An arginine near the end of a target helix was the landmark of this site: in the starting model, a tyrosine, a methionine and an aspartate of the binder all gathered around it. The target was an arthropod glucosamine 6-phosphate N-acetyltransferase, and the design was a 68-residue minibinder that met it with two helices. Every structure and every effect on binding here came from computation, and none was measured.

Here is the target: MCEFLAVMSQNLGTPDPNFDPELLFDPELLSDLALRPAEGLEIRPLRRDDYRKGFPELLSQLTTVGDYDEEAFRARFDAMRSCKHHYFVTVIEDKRVAKIIAASTLAVELKFIRNCALRGRLEDVVVNQTYRGKNLGRIIVQSIVHLARRVGCYKLSLDCKDDLIKFYESSGFKCEAGNANTMIIRL

And here is the starting binder: MLYTEDDNARLHNAIYIARRRLLRAMDDRGLSRAERRRILRPFYARMDRILDIAEELRAESERLRAQQ

Structure prediction before any mutation:
Amino acid sequence: MCEFLAVMSQNLGTPDPNFDPELLFDPELLSDLALRPAEGLEIRPLRRDDYRKGFPELLSQLTTVGDYDEEAFRARFDAMRSCKHHYFVTVIEDKRVAKIIAASTLAVELKFIRNCALRGRLEDVVVNQTYRGKNLGRIIVQSIVHLARRVGCYKLSLDCKDDLIKFYESSGFKCEAGNANTMIIRL
Amino acid sequence: MLYTEDDNARLHNAIYIARRRLLRAMDDRGLSRAERRRILRPFYARMDRILDIAEELRAESERLRAQQ
């Protein structure tokens, strides 16, 4: 009976997914990180259920998050996941309390210049204010550098406030003279 | 001979293509999650070492240009 059922399952089953479908991207991209958070803290891809772990609340430290519910969060997650090579949101979870305490995003731009190169942008770096002194800002930024390298970006860039320049320089970024202007048109 | 930004962009694009081709090949063969992980782990580790060497070459080239 068990052997027959096992054979029938193999013949009727669907293929295993390449990685956990609740993760935004393949967690193997985050293997072998040089900087890891302390025990009890887990660095990983964004999960589809991270709304419940305070992800919007964490982001509110950066800017206006707005009034969206869990279904809207999941829809945005699914939209990002459908763009398989473009959006890599990485988080640090405090496992003891099931809360997201740090996050950042790699956004990948496909280009026609430089032999159809890939350019990465580092966006939305945030660390929960009560978790200062644990090196989480450097850890999350280095995880994005790690991702950008592995996905094939030849360059990773960001925009930041002047008082963060030294922080990002400590993570290997250079401020390029004469090329640091941000231009805005409000629409 | 100096390592240029163009050389670096070409290397990174080659890594992107190699990764995409490997992922497609594993998908086409229907590999399990465990089999995929066994292949990807050493692939990423080797990729990291190649990129570390490229960074060393780029840094040396920048030093030599600055001496002009």
């Amino acid at each position: 009976m068990c052997e027959f059922l096992a054979v029938m399952s193999q013949n009727l089953g669907t293929p295993d997914p390449n990685f956990d479908p609740e993760l935004l991207f393949d967690p193997e991209l985050l293997s072998d990180l040089a900087l890891r958070p302390a025990e009890g803290l887990e660095i990983r891809p964004l999960r589809r259920d991270d709304y419940r772990k305070g992800f919007p609340e964490l982001l509110s430290q950066l800017t206006t998050v707005g009034d969206y519910d869990e279904e809207a969060f999941r829809a945005r997650f699914d939209a990002m996941r459908s763009c398989k090579h473009h959006y890599f949101v990485t988080v640090i979870e405090d496992k003891r309390v099931a809360k997201i305490i740090a996050a950042s995003t790699l956004a990948v731009e496909l280009k026609f210049i430089r032999n159809c190169a890939l350019r990465g942008r580092l966006e939305d770096v945030v660390v929960n204010q009560t978790y200062r002194g644990k090196n989480l800002g450097r850890i999350i930024v280095q995880s994005i550098v790690h991702l950008a390298r592995r996905v094939g970006c030849y360059k990773l860039s960001l925009d930041c406030k002047d008082d963060l320049i030294k922080f990002y320089e400590s993570s290997g970024f250079k401020c390029e003279a004469g090329n640091a202007n941000t231009m805005i048109i409000r629409l | 001979m100096l390592y240029t930004e163009d050389d670096n962009a070409r290397l990174h694009n080659a890594i992107y293509i190699a990764r995409r081709r490997l992922l497609r090949a594993m998908d086409d063969r229907g590999l399990s999650r465990a089999e995929r992980r066994r292949i990807l782990r050493p692939f990423y580790a080797r990729m990291d070492r190649i990129l570390d060497i490229a960074e060393e070459l780029r840094a040396e080239s920048e030093r030599l240009r600055a001496q002009q």

That arginine was the target's R150. The binder's second helix lay against it, its neighbour R149, and the target's E28 and L29. The first helix ran past the target loops carrying R114, N115, C153, Y154 and H85. A script chose the changes, making each on the best design so far.

Round one was D48E, in the second helix, where the aspartate had a salt bridge to the target's R150 and a backbone hydrogen bond to its R149. Computed binding went down. The glutamate bridged to both arginines, but the hydrogen bond disappeared, as did one between binder R20 and target H85. Perhaps the longer side chain kept its charge partners only by shifting the binder.

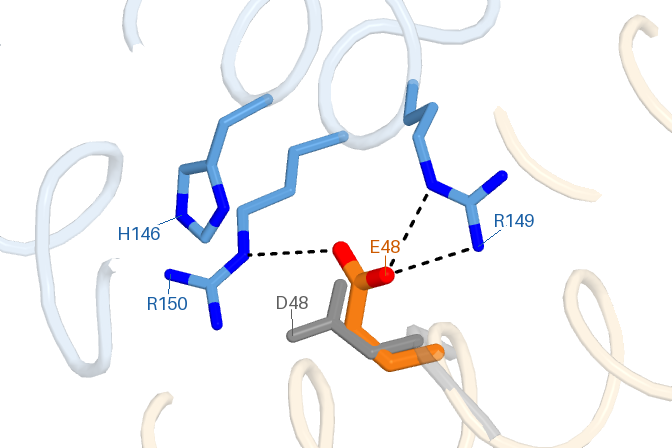
D48E, with the old side chain in gray, the new one in orange, and target residues H146, R149 and R150 in blue. Only one of the repeated predictions is pictured each time, with dashes for its possible hydrogen bonds; the text follows the consensus of the predictions, so the two can differ.

Round two, Y44F, took the hydroxyl off a second-helix tyrosine that rested against the target's E28, L29 and R150. The result was a poorer predicted binder. Phenylalanine touched the same residues, so the contacts alone did not explain the loss, though a hydroxyl may suit such charged surroundings better than a bare ring.

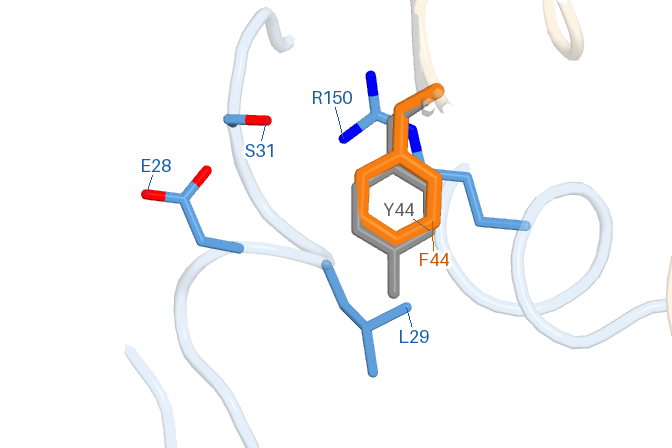
Y44F beside target residues E28, L29, S31 and R150.

In round three, Y44R replaced that same ring, with its contacts to target E28, L29 and R150, by a flexible, positive side chain. The predicted loss was large, and the variant could not be placed on the target with confidence. Losing the ring while bringing a like charge near the target's R150 was a plausible cause.

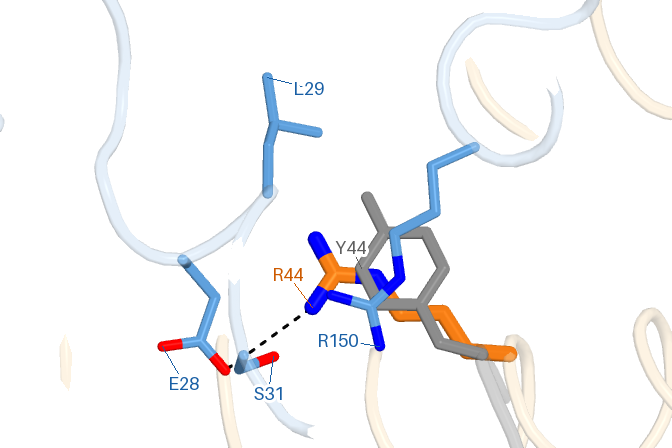
Y44R with the target's E28, L29, S31 and R150.

Round four moved to the first helix with N13Y. The asparagine had been hydrogen-bonded to the backbone of target N115. The change was predicted to be tolerated, with no real difference, and the starting design stayed. Tyrosine leaned on the target's C116 instead, so new packing may have paid for the missing bond.

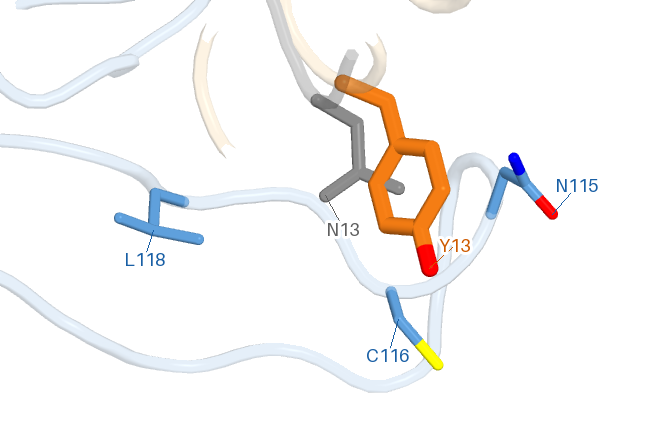
N13Y near target residues N115, C116 and L118.

Round five tried A9R, at a first-helix alanine tucked against the target's R114 and Y154. This was predicted to be severely damaging. No reliable bound arrangement emerged, leaving no new contacts to read. Arginine was probably too long for the space, and its charge may have been unwelcome beside target R114.

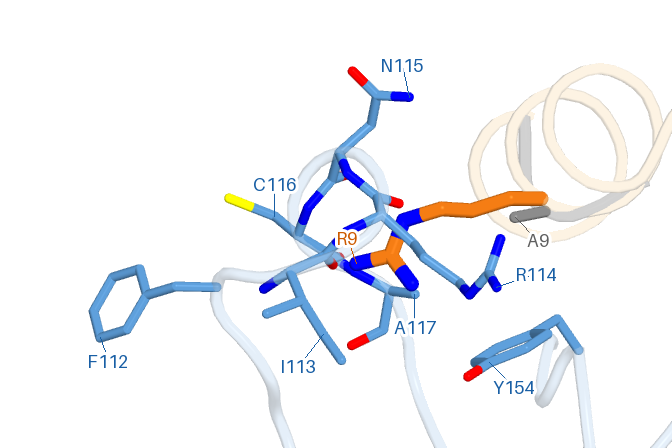
A9R laid onto the earlier design's pose, among target residues including R114, A117 and Y154.

Round six, A9V, put a valine in place of the same alanine against target R114 and Y154. Computed binding went up, and this became the best design so far. Valine kept both partners. Nearby, the binder's N13 gained a hydrogen bond to the backbone of target R114 and contact with target A117, while binder R10 let go of target N115. A small, nonpolar addition seemed to fill a space that could not take arginine.

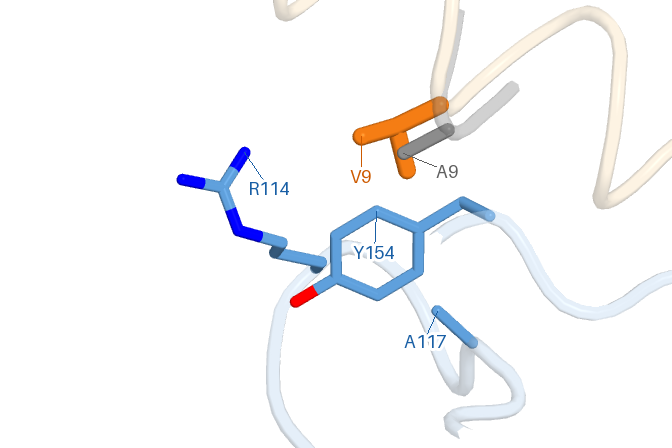
A9V with target residues R114, A117 and Y154.

With the valine carried forward, round seven tested L40Y, where a second-helix leucine only grazed the target's D26 and E28. It was predicted to weaken binding greatly. Yet the tyrosine settled against both acidic residues, and further contacts appeared, including binder R37 with target E28. The contacts did not account for this result, a reminder that touching more of the target need not improve a design.

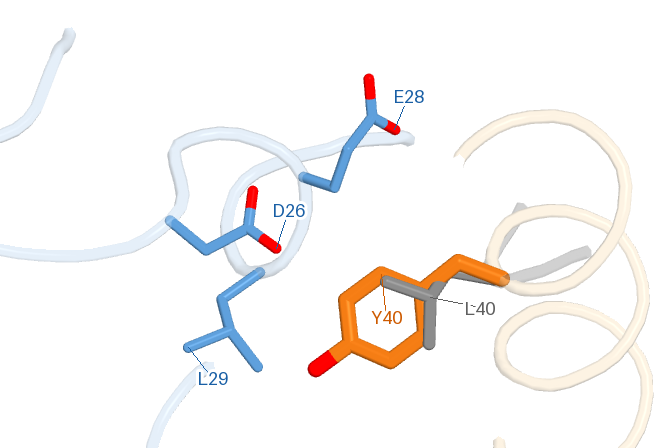
L40Y next to the target's D26, E28 and L29.

Round eight made Y44F on the valine-bearing design, where the tyrosine still lay against target E28, L29 and R150. It brought a predicted loss. The ring's partners were unchanged, and the only differences were distant ones around the target's N18, so suspicion again fell on the missing hydroxyl.

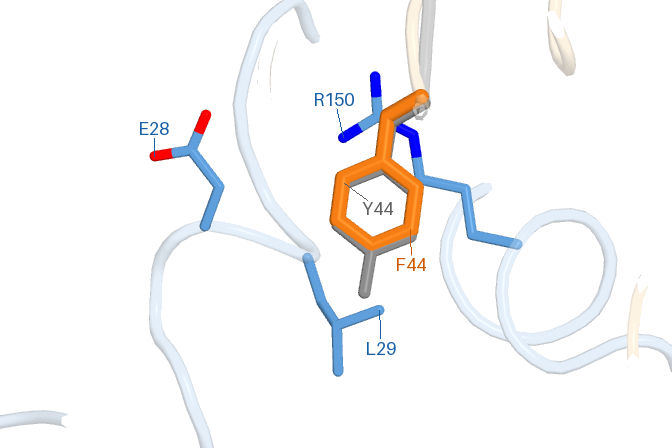
Y44F against target residues E28, L29 and R150.

Round nine was L23E, at a first-helix leucine in faint contact with the target's H85. The change was predicted to be damaging. Glutamate did form a hydrogen bond to that histidine, and binder R19 gained one to the backbone of target V151. Possibly those bonds could not repay the cost of drawing a charged group partly out of water.

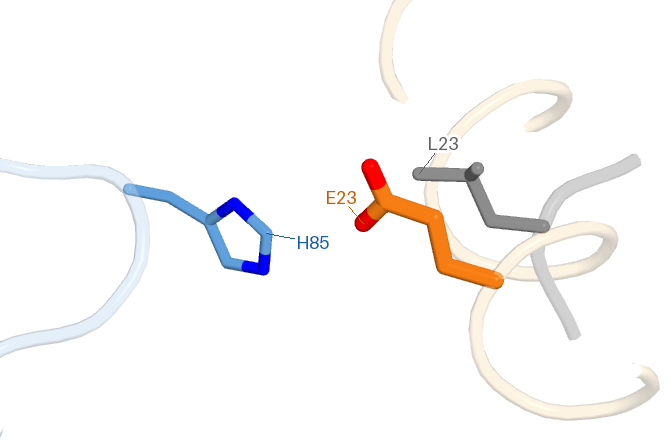
L23E and the target's H85.

In round ten, H12N replaced a first-helix histidine that sat against the target's C153 and Y154. This was predicted to be advantageous, making A9V/H12N the best design so far. Asparagine touched the same pair and added no hydrogen bond, so the contacts offered no clear reason. A smaller polar side chain may simply have fitted this loop more comfortably.

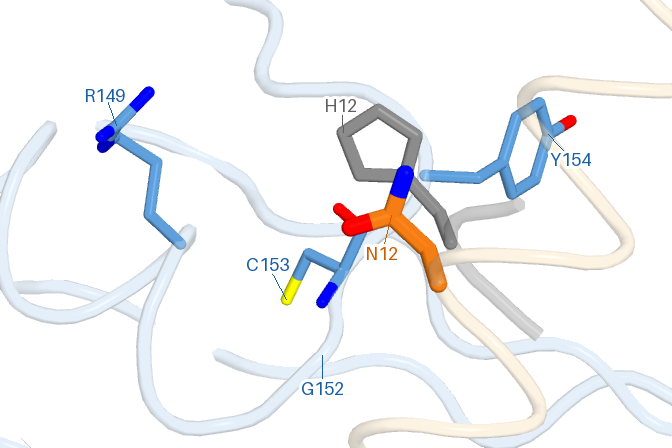
H12N among target residues R149, G152, C153 and Y154.

Round eleven applied Y44F to that design, whose tyrosine had the same target neighbours, E28, L29 and R150. Computed binding fell. Phenylalanine preserved the packing, while elsewhere binder N12 reached target G152 and binder R20 lost its hydrogen bond to target H85. Whatever the hydroxyl contributed, the preference for it had survived both changes to the other helix.

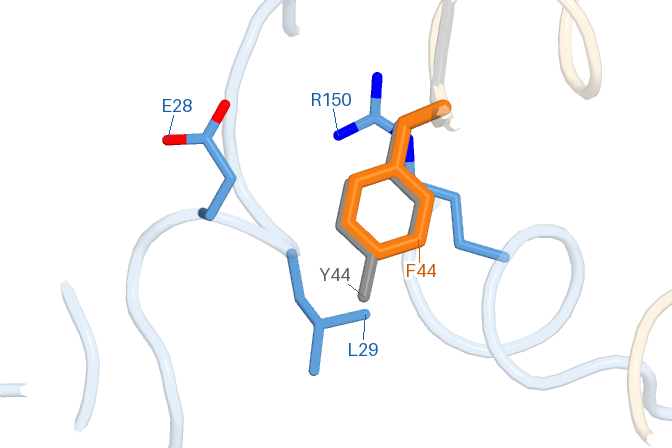
Y44F with the target's E28, L29 and R150.

Round twelve, L51W, enlarged a second-helix leucine that lay along the target's R149. Predicted binding stayed about level, and the leucine was retained. Tryptophan rested on the same arginine, but the binder's D52 lost its salt bridge to it. Aromatic rings often pair well with arginine, so one interaction may have been traded for another.

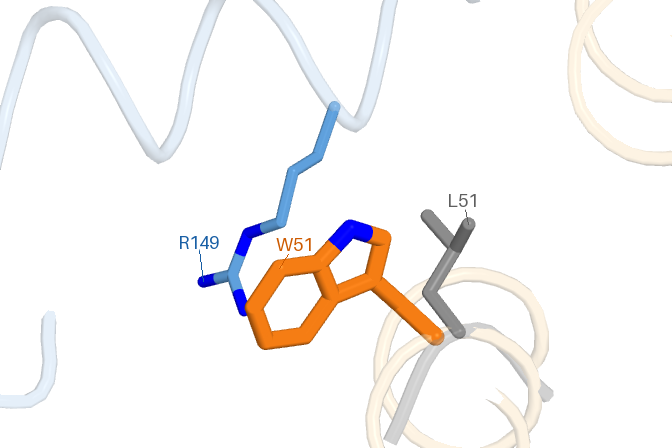
L51W beside target residue R149.

Round thirteen was N13M. By now this asparagine was hydrogen-bonded to the backbone of target R114 and N115, and it also touched target A117. The variant was a poorer predicted binder. Methionine lay against the target's C116 and A117 but made neither bond, and its flexible chain apparently could not compensate.

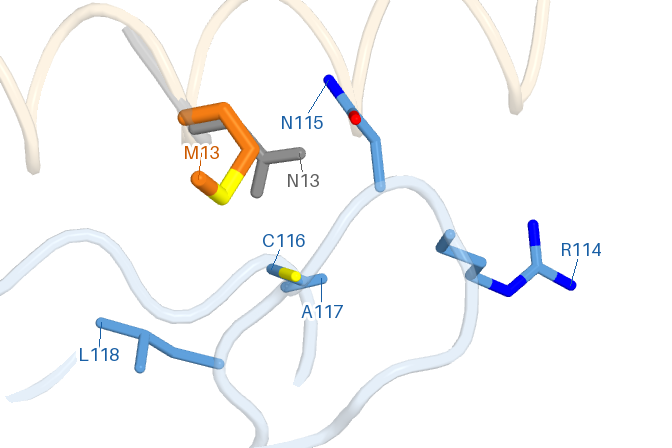
N13M along the target stretch from R114 to L118.

Round fourteen tried I15S, shortening a first-helix isoleucine that touched the target's G152. Computed binding hardly moved, and the change was not kept. Serine had no lasting contact with the target, while binder M47 came against target R150. The isoleucine's contact was probably minor or easily replaced.

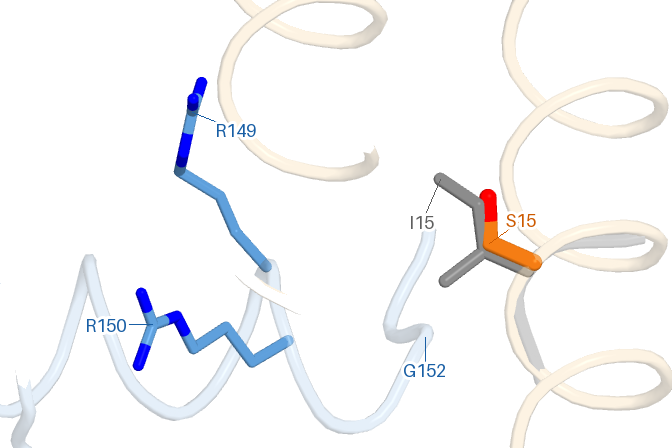
I15S near target residues R149, R150 and G152.

In round fifteen, N13Q added one carbon to the asparagine that held the backbone of target R114 and N115. It was predicted to weaken binding. Glutamine offered the same amide group, yet it merely brushed the target's N115 and C116. The backbone bonds seemed to depend on asparagine's exact reach, and unlike the earlier tyrosine, glutamine supplied little packing in exchange.

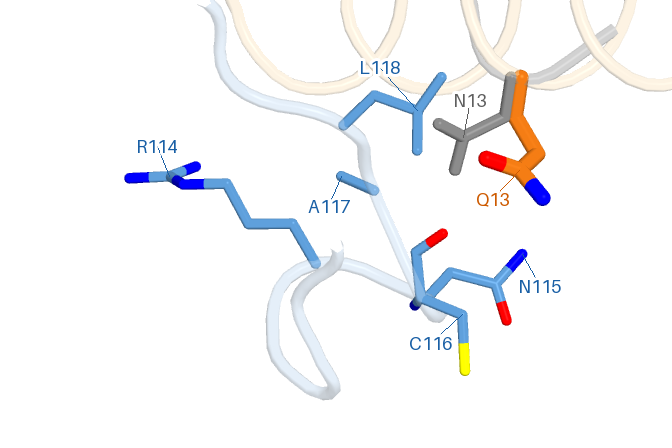
N13Q with target residues R114, N115, C116, A117 and L118.

Round sixteen was R19Y, at a first-helix arginine resting on the target's V151. Computed binding dropped sharply. The tyrosine lost that contact and only skimmed target L29, H85 and R150. A rigid ring probably could not follow the surface as the arginine's long, flexible chain had.

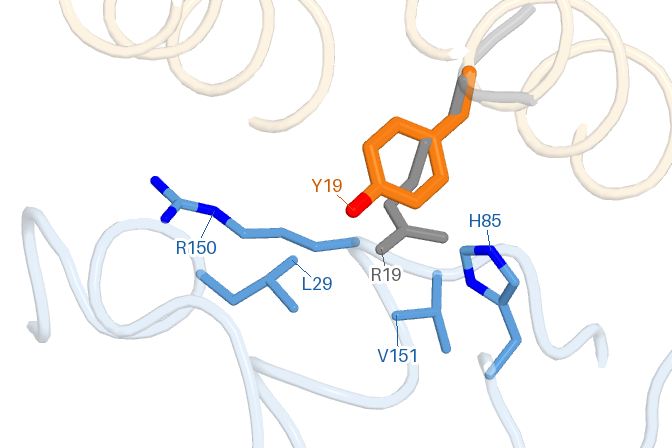
R19Y among the target's L29, H85, R150 and V151.

Round seventeen, I17R, changed a first-helix isoleucine that had no consistent partner on the target. It gave a predicted gain and joined the best design so far. The arginine hydrogen-bonded to the backbone of target N115, which the binder's N13 released, and binder Y16 gained contact with target G152. Arginine's reach may have spread the hold on this loop across neighbouring turns of the helix.

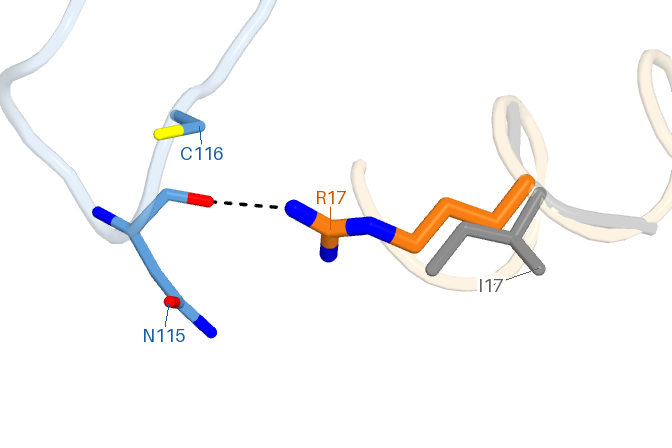
I17R beside target residues N115 and C116.

Round eighteen tested D52T, at a second-helix aspartate salt-bridged to the target's R149. The change was predicted to be tolerated but brought no advantage, so the aspartate stayed. Threonine scarcely reached the arginine, and the binder's E55 took over the salt bridge, which likely cushioned the change.

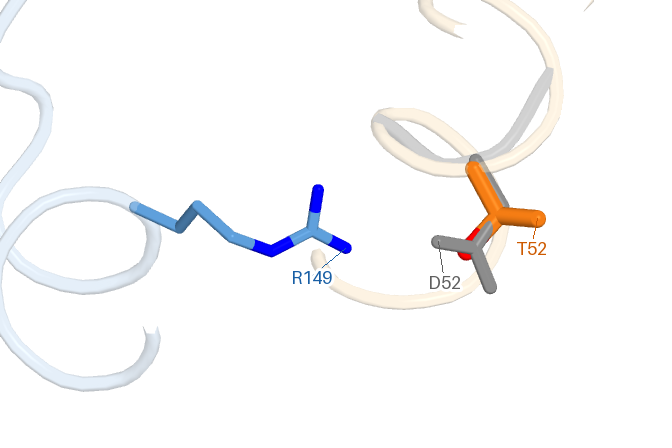
D52T and the target's R149.

The best design overall was therefore A9V/H12N/I17R, a far better predicted binder than the start, with a confidently modelled interface. Here is its sequence: MLYTEDDNVRLNNAIYRARRRLLRAMDDRGLSRAERRRILRPFYARMDRILDIAEELRAESERLRAQQ

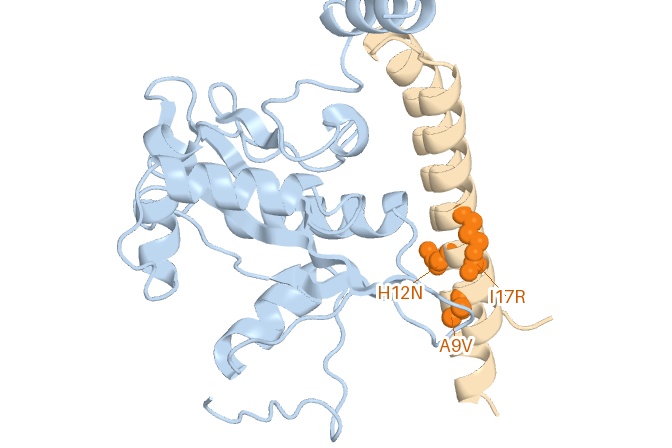
The whole final complex, with the target in pale blue, the binder in pale orange, and the side chains changed by A9V/H12N/I17R as orange spheres.

So what did this target want from a binder? On the first helix, the predictions favored side chains sized to fit the target's loops. That meant a compact, nonpolar valine at binder position 9 against target R114 and Y154, and an asparagine at 12 against target C153 and Y154. An asparagine at binder position 13 and an arginine at 17 supplied hydrogen bonds to the backbone of target R114 and N115, and a flexible arginine at 19 lay against target V151.

On the second helix, they favored tyrosine at binder position 44, hydroxyl included, against target E28, L29 and R150, and the short aspartate at 48 paired with target R150. Binder positions 51 and 52, like 15 on the first helix, were more forgiving of the changes tried.

They argued against arginine at binder positions 9 and 44, tyrosine at 19 and 40, and, less severely, phenylalanine at 44, glutamate at 23 and 48, and methionine or glutamine at 13. Extra contacts alone were a poor guide: the predictions favored side chains whose length and shape suited their particular patch of the target.